# Design review: a minibinder against N-alpha-acetyltransferase daf-31

The target is N-alpha-acetyltransferase daf-31.

Target sequence: MNIRCARVDDLMSMQNANLMCLPENYQMKYYFYHALSWPQLSYIAEDHKGNVVGYVLAKMEEDPGEEPHGHITSLAVKRSYRRLGLANKMMDQTARAMVETYNAKYVSLHVRVSNRAALNLYKNTLKFEIVDTEPKYYADGEDAYAMRRDLAKWAEERNIEPADREAYTTAKTTDDKKKNRS

Starting binder sequence: SLEEYYEKIKKWMKENGVPLKREFDLKNKQDVKDFMIVSRIIIADAGDEEMMEVLKKMEREFEALQ

Structure prediction before any mutation:
């Protein structure tokens, strides 16, 4: 099994894995949005033939006044490849990339309150904590747990050097502000 | 110029549901290649022949700079 940073050529295979594994599905445009905006943050697991057997799709969030933080949009491992620690390994690579590229201080995600298997994975294996319940988050009206994992202390303990704020800011220029005020 | 084509396509992408969240380094060969690959897929799916011509111009200018 090999874990590597996703390339644009992997995105269709990631969508296929998503469709096989999860009820929350995304159009290819959303995969392109992630891959072009944050090329360092998404990872795949592949077998010895190069077949995608798992992925993590991740981005940085833009919340004014908040510390830099990442978001896990989707994480899946095909059923026959589960229990090999692939989810943990991919999430470790993504977290390292968030810290090293974007100075992320934490990473967040949402999960259905009814999804006991995913809650167990995130809480007990991946060490996320529930920080809020967001009512009617999902299209069918189900609530979500908002979960968060601290990255600042985690990175310090592992000697992972966070990015300087100048390296990869999504707000480096003021041109977006000028265009928004036509 | 390469920059003009890039900006036009980036604006079009935003209007078509792909609002990119970074500036591409147009000196980074791989960044430009990835941008053009994705642009071709999205523009072709939309059937936008005018924007496909813009992309073809970008591709020719990028190749000429190599």
């Amino acid at each position: 099994m090999n874990i590597r940073c996703a390339r644009v050529d992997d995105l269709m295979s990631m969508q296929n894995a998503n469709l096989m594994c999860l009820p929350e599905n995304y159009q290819m445009k959303y995969y392109f949005y992630h891959a072009l905006s944050w090329p360092q943050l998404s990872y795949i697991a592949e077998d010895h033939k190069g077949n995608v057997v798992g992925y993590v799709l991740a981005k940085m969030e833009e919340d004014p006044g908040e510390e830099p933080h990442g978001h896990i949009t989707s994480l899946a491992v095909k059923r026959s490849y589960r229990r090999l620690g692939l989810a943990n390994k991919m999430m470790d690579q993504t977290a390292r990339a968030m810290v090293e590229t974007y100075n992320a201080k934490y990473v967040s995600l949402h999960v259905r309150v009814s999804n006991r298997a995913a809650l167990n994975l995130y809480k007990n294996t991946l060490k996320f904590e529930i920080v809020d319940t967001e009512p009617k988050y999902y299209a069918d009206g189900e609530d979500a747990y908002a979960m968060r994992r601290d990255l600042a202390k985690w990175a310090e303990e592992r000697n992972i050097e966070p990015a300087d704020r100048e390296a990869y800011t999504t707000a480096k220029t003021t041109d977006d502000k000028k265009k928004n005020r036509s | 110029s390469l920059e003009e084509y890039y900006e036009k396509i980036k604006k079009w992408m935003k209007e078509n549901g792909v609002p990119l969240k970074r500036e591409f380094d147009l000196k980074n060969k791989q960044d430009v290649k990835d941008f053009m690959i994705v642009s071709r897929i999205i523009i072709a799916d939309a059937g936008d022949e005018e924007m496909m011509e813009v992309l073809k111009k970008m591709e020719r200018e990028f190749e000429a700079l190599q």

All structures and mutation effects described here come from computation, not from experiment.

## 1. Phe24 to Tyr

Mutating the binder's Phe24 to Tyr makes predicted binding much weaker than that of the starting design, which serves as the reference. Phe24 sits in a loop and rests against target Leu36, whereas the candidate cannot be placed reliably on the target. Tyrosine adds only a hydroxyl, so the site may have little tolerance for extra length or polarity.

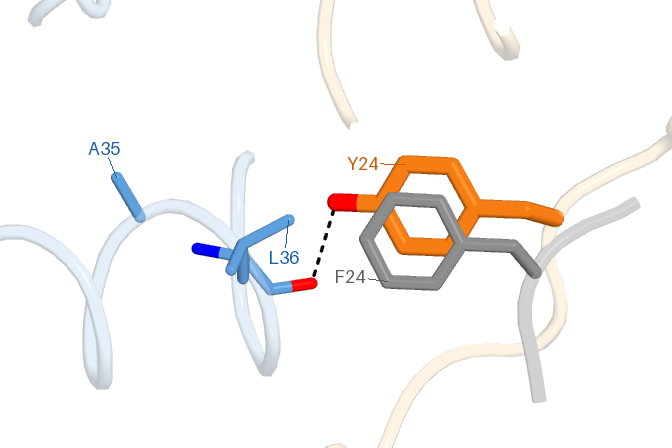
Phe24 to Tyr, with the old side chain in gray, the new one in orange, and target Ala35 and Leu36 in blue. Only one of the repeated predictions is pictured each time, with dashes for its possible hydrogen bonds; only those that persist from model to model count as bonds in the text.

## 2. Lys21 to Arg

With Lys21 to Arg, predicted binding is far weaker. This loop lysine contacts target Tyr33, Ser37 and Trp38, forms a salt bridge with target Glu62, and makes a backbone hydrogen bond to Ser37. Arginine keeps the charge but yields no dependable binding geometry, which suggests that its broad guanidinium group fits poorly here.

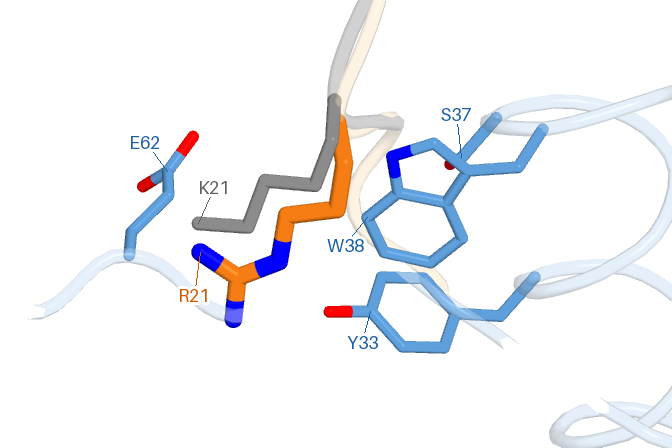
Lys21 to Arg, overlaid on the reference pose, with target Tyr33, Ser37, Trp38 and Glu62.

## 3. Ile37 to Leu

Ile37 to Leu, in the binder's second helix, gives weaker predicted binding. Isoleucine lies against target Val8, and with leucine the binder's placement becomes uncertain. The two side chains match in size and are both hydrophobic, so the difference may lie in where they branch.

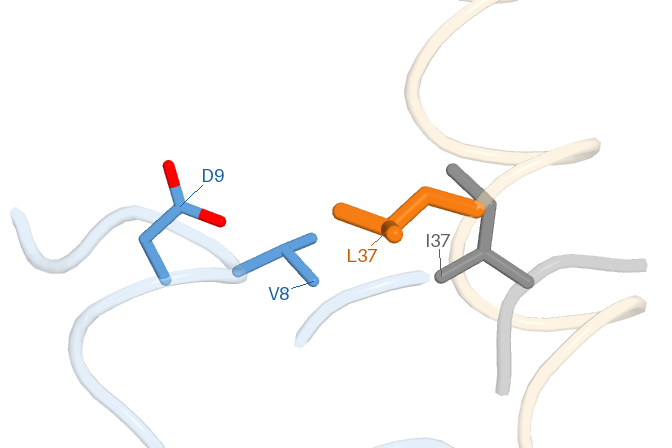
Ile37 to Leu, shown with target Val8 and Asp9.

## 4. Leu20 to His

Predicted binding is much weaker when the binder carries Leu20 to His. The loop leucine makes a hydrophobic contact with target Leu36, while the candidate has no convincing modelled complex. A polar imidazole ring is probably a poor partner for that aliphatic side chain.

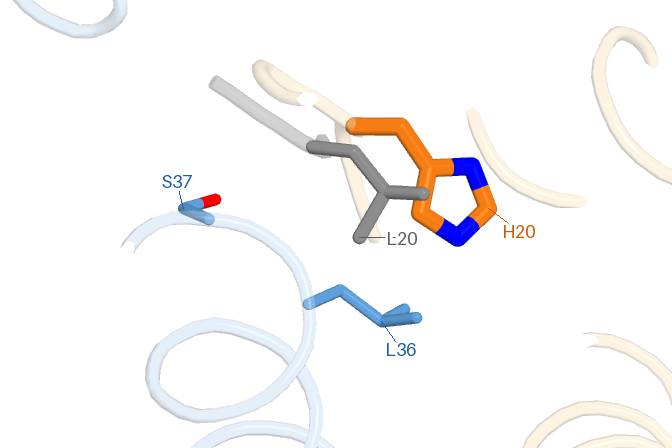
Leu20 to His, shown with target Leu36 and Ser37.

## 5. Pro19 to Tyr

The Pro19 to Tyr candidate is predicted to bind far more weakly. The binder's proline lies against target Tyr33, and its replacement leaves the pose in doubt. Proline restricts the backbone and packs well on aromatic rings, so the mutation may cost both loop shape and local fit.

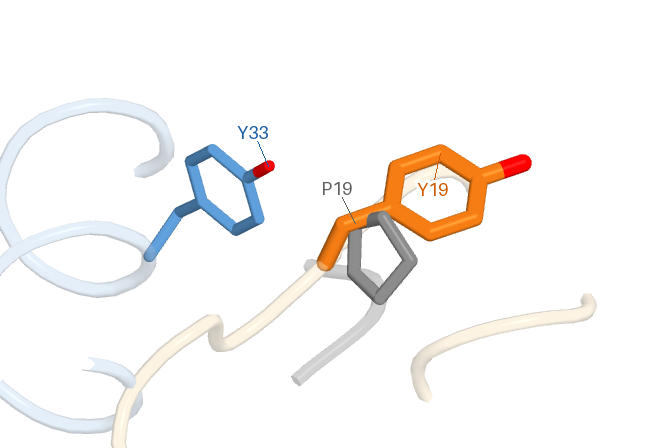
Pro19 to Tyr, overlaid on the reference pose, with target Tyr33.

## 6. Phe24 to Trp

Changing Phe24 to Trp leaves predicted binding much weaker. No trustworthy arrangement replaces the one in which phenylalanine meets target Leu36. Tryptophan, like tyrosine, enlarges this binder side chain, making crowding a plausible explanation for both results.

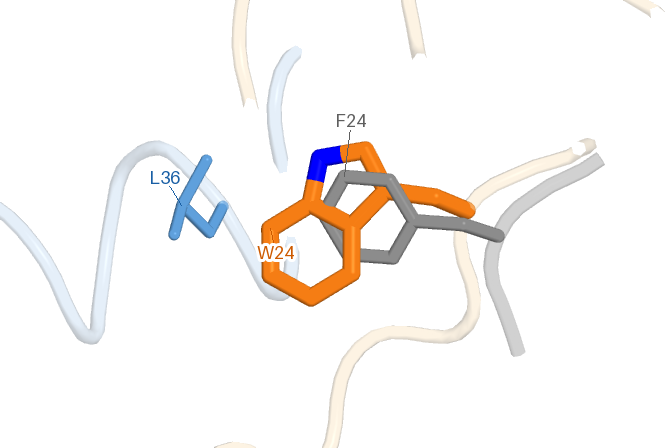
Phe24 to Trp, overlaid on the reference pose, with target Leu36.

## 7. Asp34 to Ser

After Asp34 to Ser, predicted binding is essentially unchanged, and the mutation is not carried forward. The aspartate, on the binder's second helix, sits against target Val8, while serine only grazes target Val8 and Leu36. Neither the charge nor the fuller contact appears to contribute much.

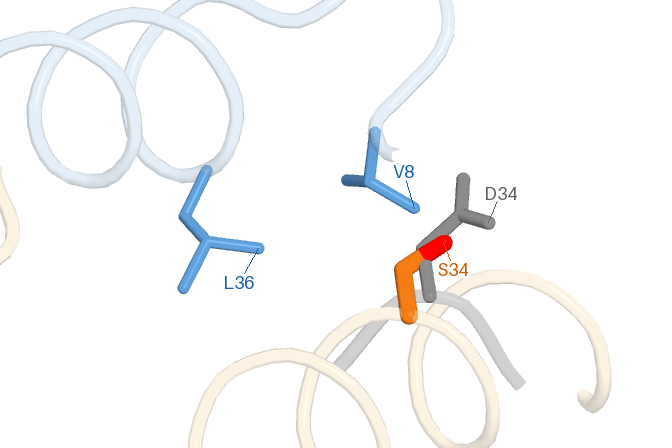
Asp34 to Ser, shown with target Val8 and Leu36.

## 8. Arg22 to His

Arg22 to His makes predicted binding far weaker. From the binder's loop, arginine donates a hydrogen bond to the backbone of target Leu36 and lies along target Ser37 and Pro39. The candidate has no reliable pose, perhaps because histidine is too short to reach the same carbonyl.

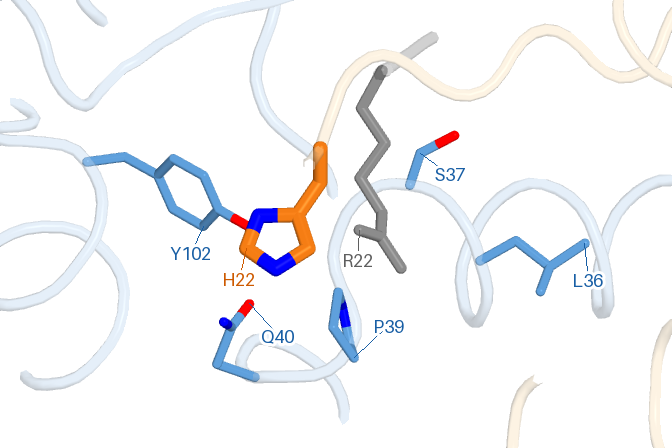
Arg22 to His, shown with target Leu36, Ser37, Pro39, Gln40 and Tyr102.

## 9. Arg22 to Tyr

With Arg22 to Tyr, predicted binding is again much weaker, and the complex is uncertain. Tyrosine can donate a hydrogen bond, but its rigid ring probably cannot follow arginine's path past target Ser37 and Pro39 to the Leu36 backbone. Both replacements point to a need for a long, flexible donor.

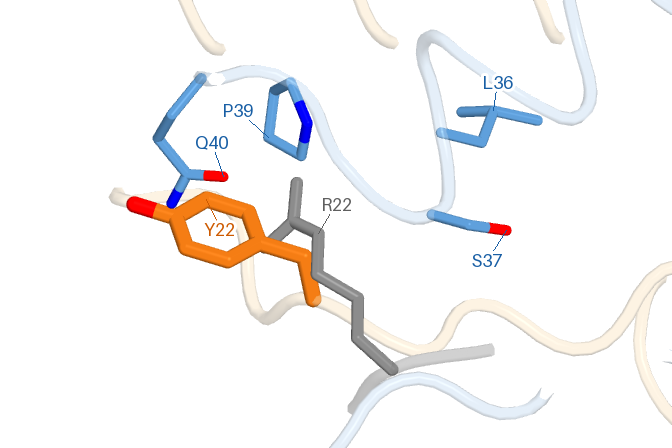
Arg22 to Tyr, shown with target Leu36, Ser37, Pro39 and Gln40.

## 10. Leu20 to Phe

Mutating Leu20 to Phe gives far weaker predicted binding. Phenylalanine is hydrophobic, like the leucine that meets target Leu36, yet the candidate cannot be positioned with confidence. Polarity alone therefore seems not to explain this position's sensitivity, and shape is likely to matter.

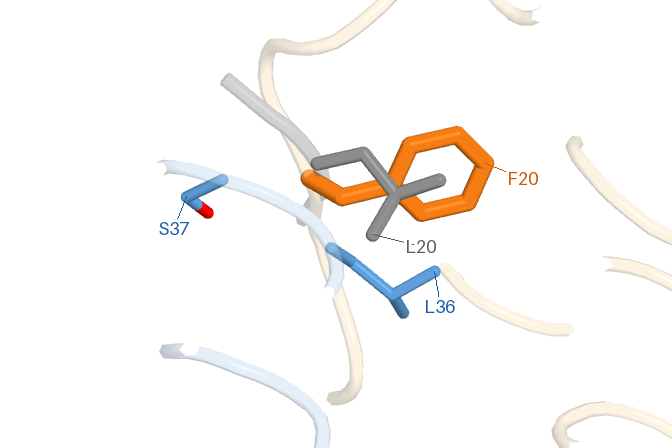
Leu20 to Phe, shown with target Leu36 and Ser37.

## 11. Phe62 to Trp

With Phe62 to Trp, predicted binding is much stronger, and this candidate becomes the reference. Position 62 is in the binder's third helix, where neither residue makes a consistent contact with the target. Elsewhere, binder Ile37 loses its contact with target Val8. The contacts do not explain the gain. The larger ring might alter the binder's internal packing, but that is conjecture.

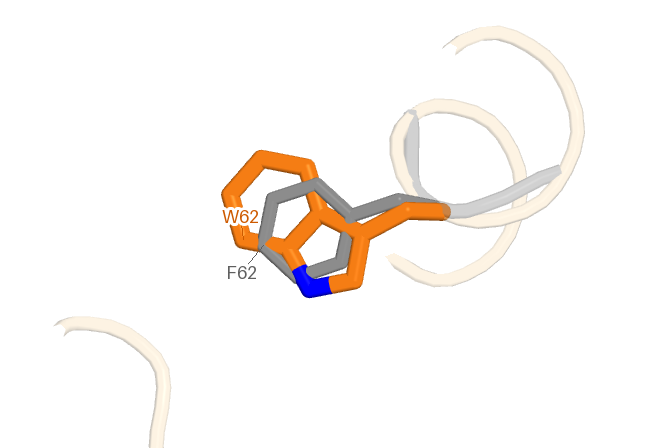
Phe62 to Trp, with the previous binder overlaid on the new pose and no target residue near enough to draw.

## 12. Leu20 to Ile

Leu20 to Ile, made on the Trp62 reference, leaves predicted binding much weaker. Leucine's contact with target Leu36 gives way to an uncertain pose, even though size and hydrophobicity are preserved. Together with histidine and phenylalanine, this suggests that the loop depends on leucine's particular shape.

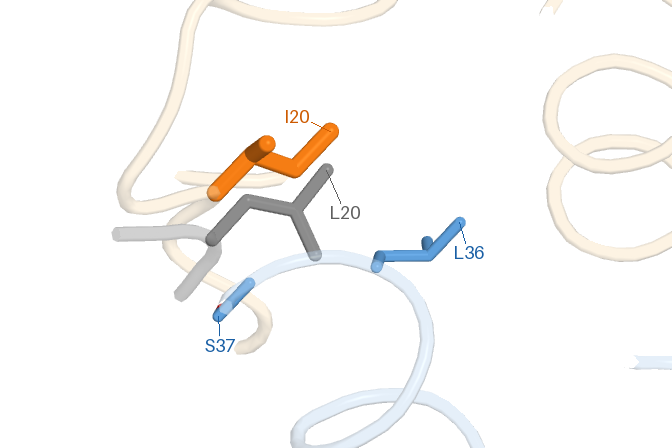
Leu20 to Ile, shown with target Leu36 and Ser37.

## 13. Ile42 to Leu

The Ile42 to Leu candidate has stronger predicted binding, so Leu42 joins Trp62 in the reference. Isoleucine, on the binder's second helix, contacts target Phe32. Leucine keeps that contact and also reaches target Lys29. Its branch lies farther from the backbone, which may let it cover the aliphatic part of the lysine as well as the aromatic ring.

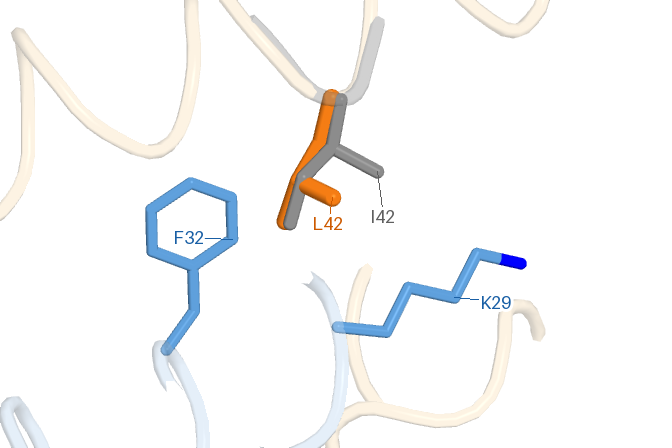
Ile42 to Leu, shown with target Lys29 and Phe32.

## 14. Phe24 to Ile

Changing Phe24 to Ile makes predicted binding stronger, and the mutation is kept alongside Leu42 and Trp62. Isoleucine only brushes target Leu36, against which phenylalanine sits more fully, so direct contact does not account for the gain. A smaller residue may let the loop settle better, consistent with the losses from tyrosine and tryptophan, although those are compared with the starting design.

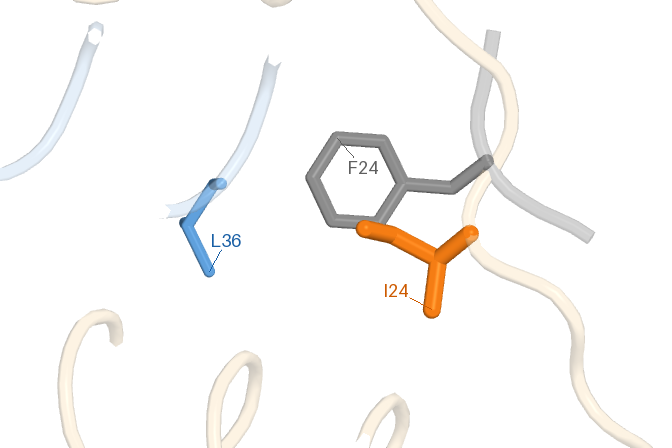
Phe24 to Ile, shown with target Leu36.

## 15. Val38 to Trp

After Val38 to Trp in the binder's second helix, predicted binding is far weaker, and the reference stands. Valine nestles among target Val8, Phe32 and Leu36. Tryptophan instead contacts target Phe32, Tyr33 and Leu36 and hydrogen-bonds to the backbone of target Lys29, and the binder shifts.

In the new pose, binder Ile37 meets target Phe32 and binder Asp45 forms a salt bridge with target Lys29. However, binder Met13 leaves target Leu36, and Lys29 loses both its backbone hydrogen bond with binder Asn16 and its contact with binder Val18. The bulky indole appears to displace the first helix and adjoining loop, at a cost the new contacts do not repay.

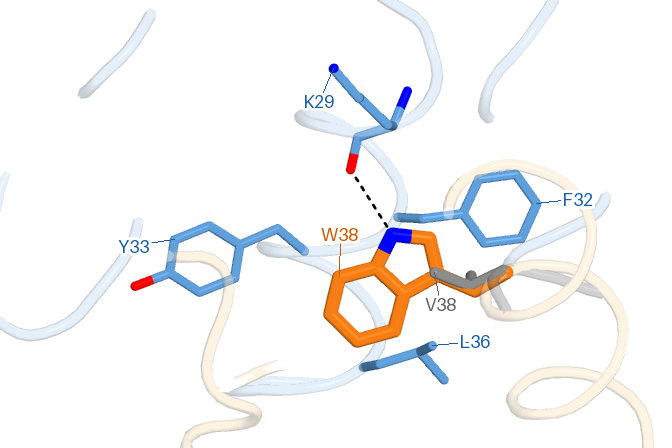
Val38 to Trp, with the previous binder overlaid on the new pose, and target Lys29, Phe32, Tyr33 and Leu36.

## The best design and what the target wants

The best design combines Phe62 to Trp, Ile42 to Leu and Phe24 to Ile. Its predicted binding is much stronger than that of the starting design, and its interface is modelled with confidence.

Final binder sequence: SLEEYYEKIKKWMKENGVPLKREIDLKNKQDVKDFMIVSRILIADAGDEEMMEVLKKMEREWEALQ

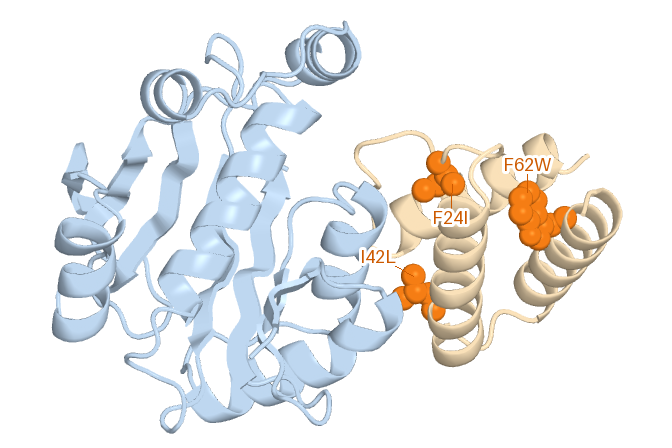
The final complex, with the target in pale blue, the binder in pale orange, and side chains that differ from the start as orange spheres.

The predictions favor a binder that covers the target's helical patch of Lys29, Phe32, Tyr33, Leu36 and Ser37 with a closely fitted loop and a hydrophobic helix face. In the binder's loop, they favor rigid Pro19 against target Tyr33, Leu20 against target Leu36, Lys21 paired with target Glu62, and Arg22 reaching the target backbone. Every replacement tried at these positions is predicted to bind much more weakly, even the conservative ones.

On the binder's second helix, the preferred side chains are aliphatic: compact valine at 38 and leucine at 42, both meeting target Phe32. Binder Met13, Asn16 and Ile41 also make contacts but are untested, while Asp34 tolerates serine. Isoleucine is favored at binder position 24 and tryptophan at 62, so residues with little or no target contact deserve attention too. The predictions argue against enlarging the ring at 24, forcing bulk into 38, or assuming that similar side chains are interchangeable.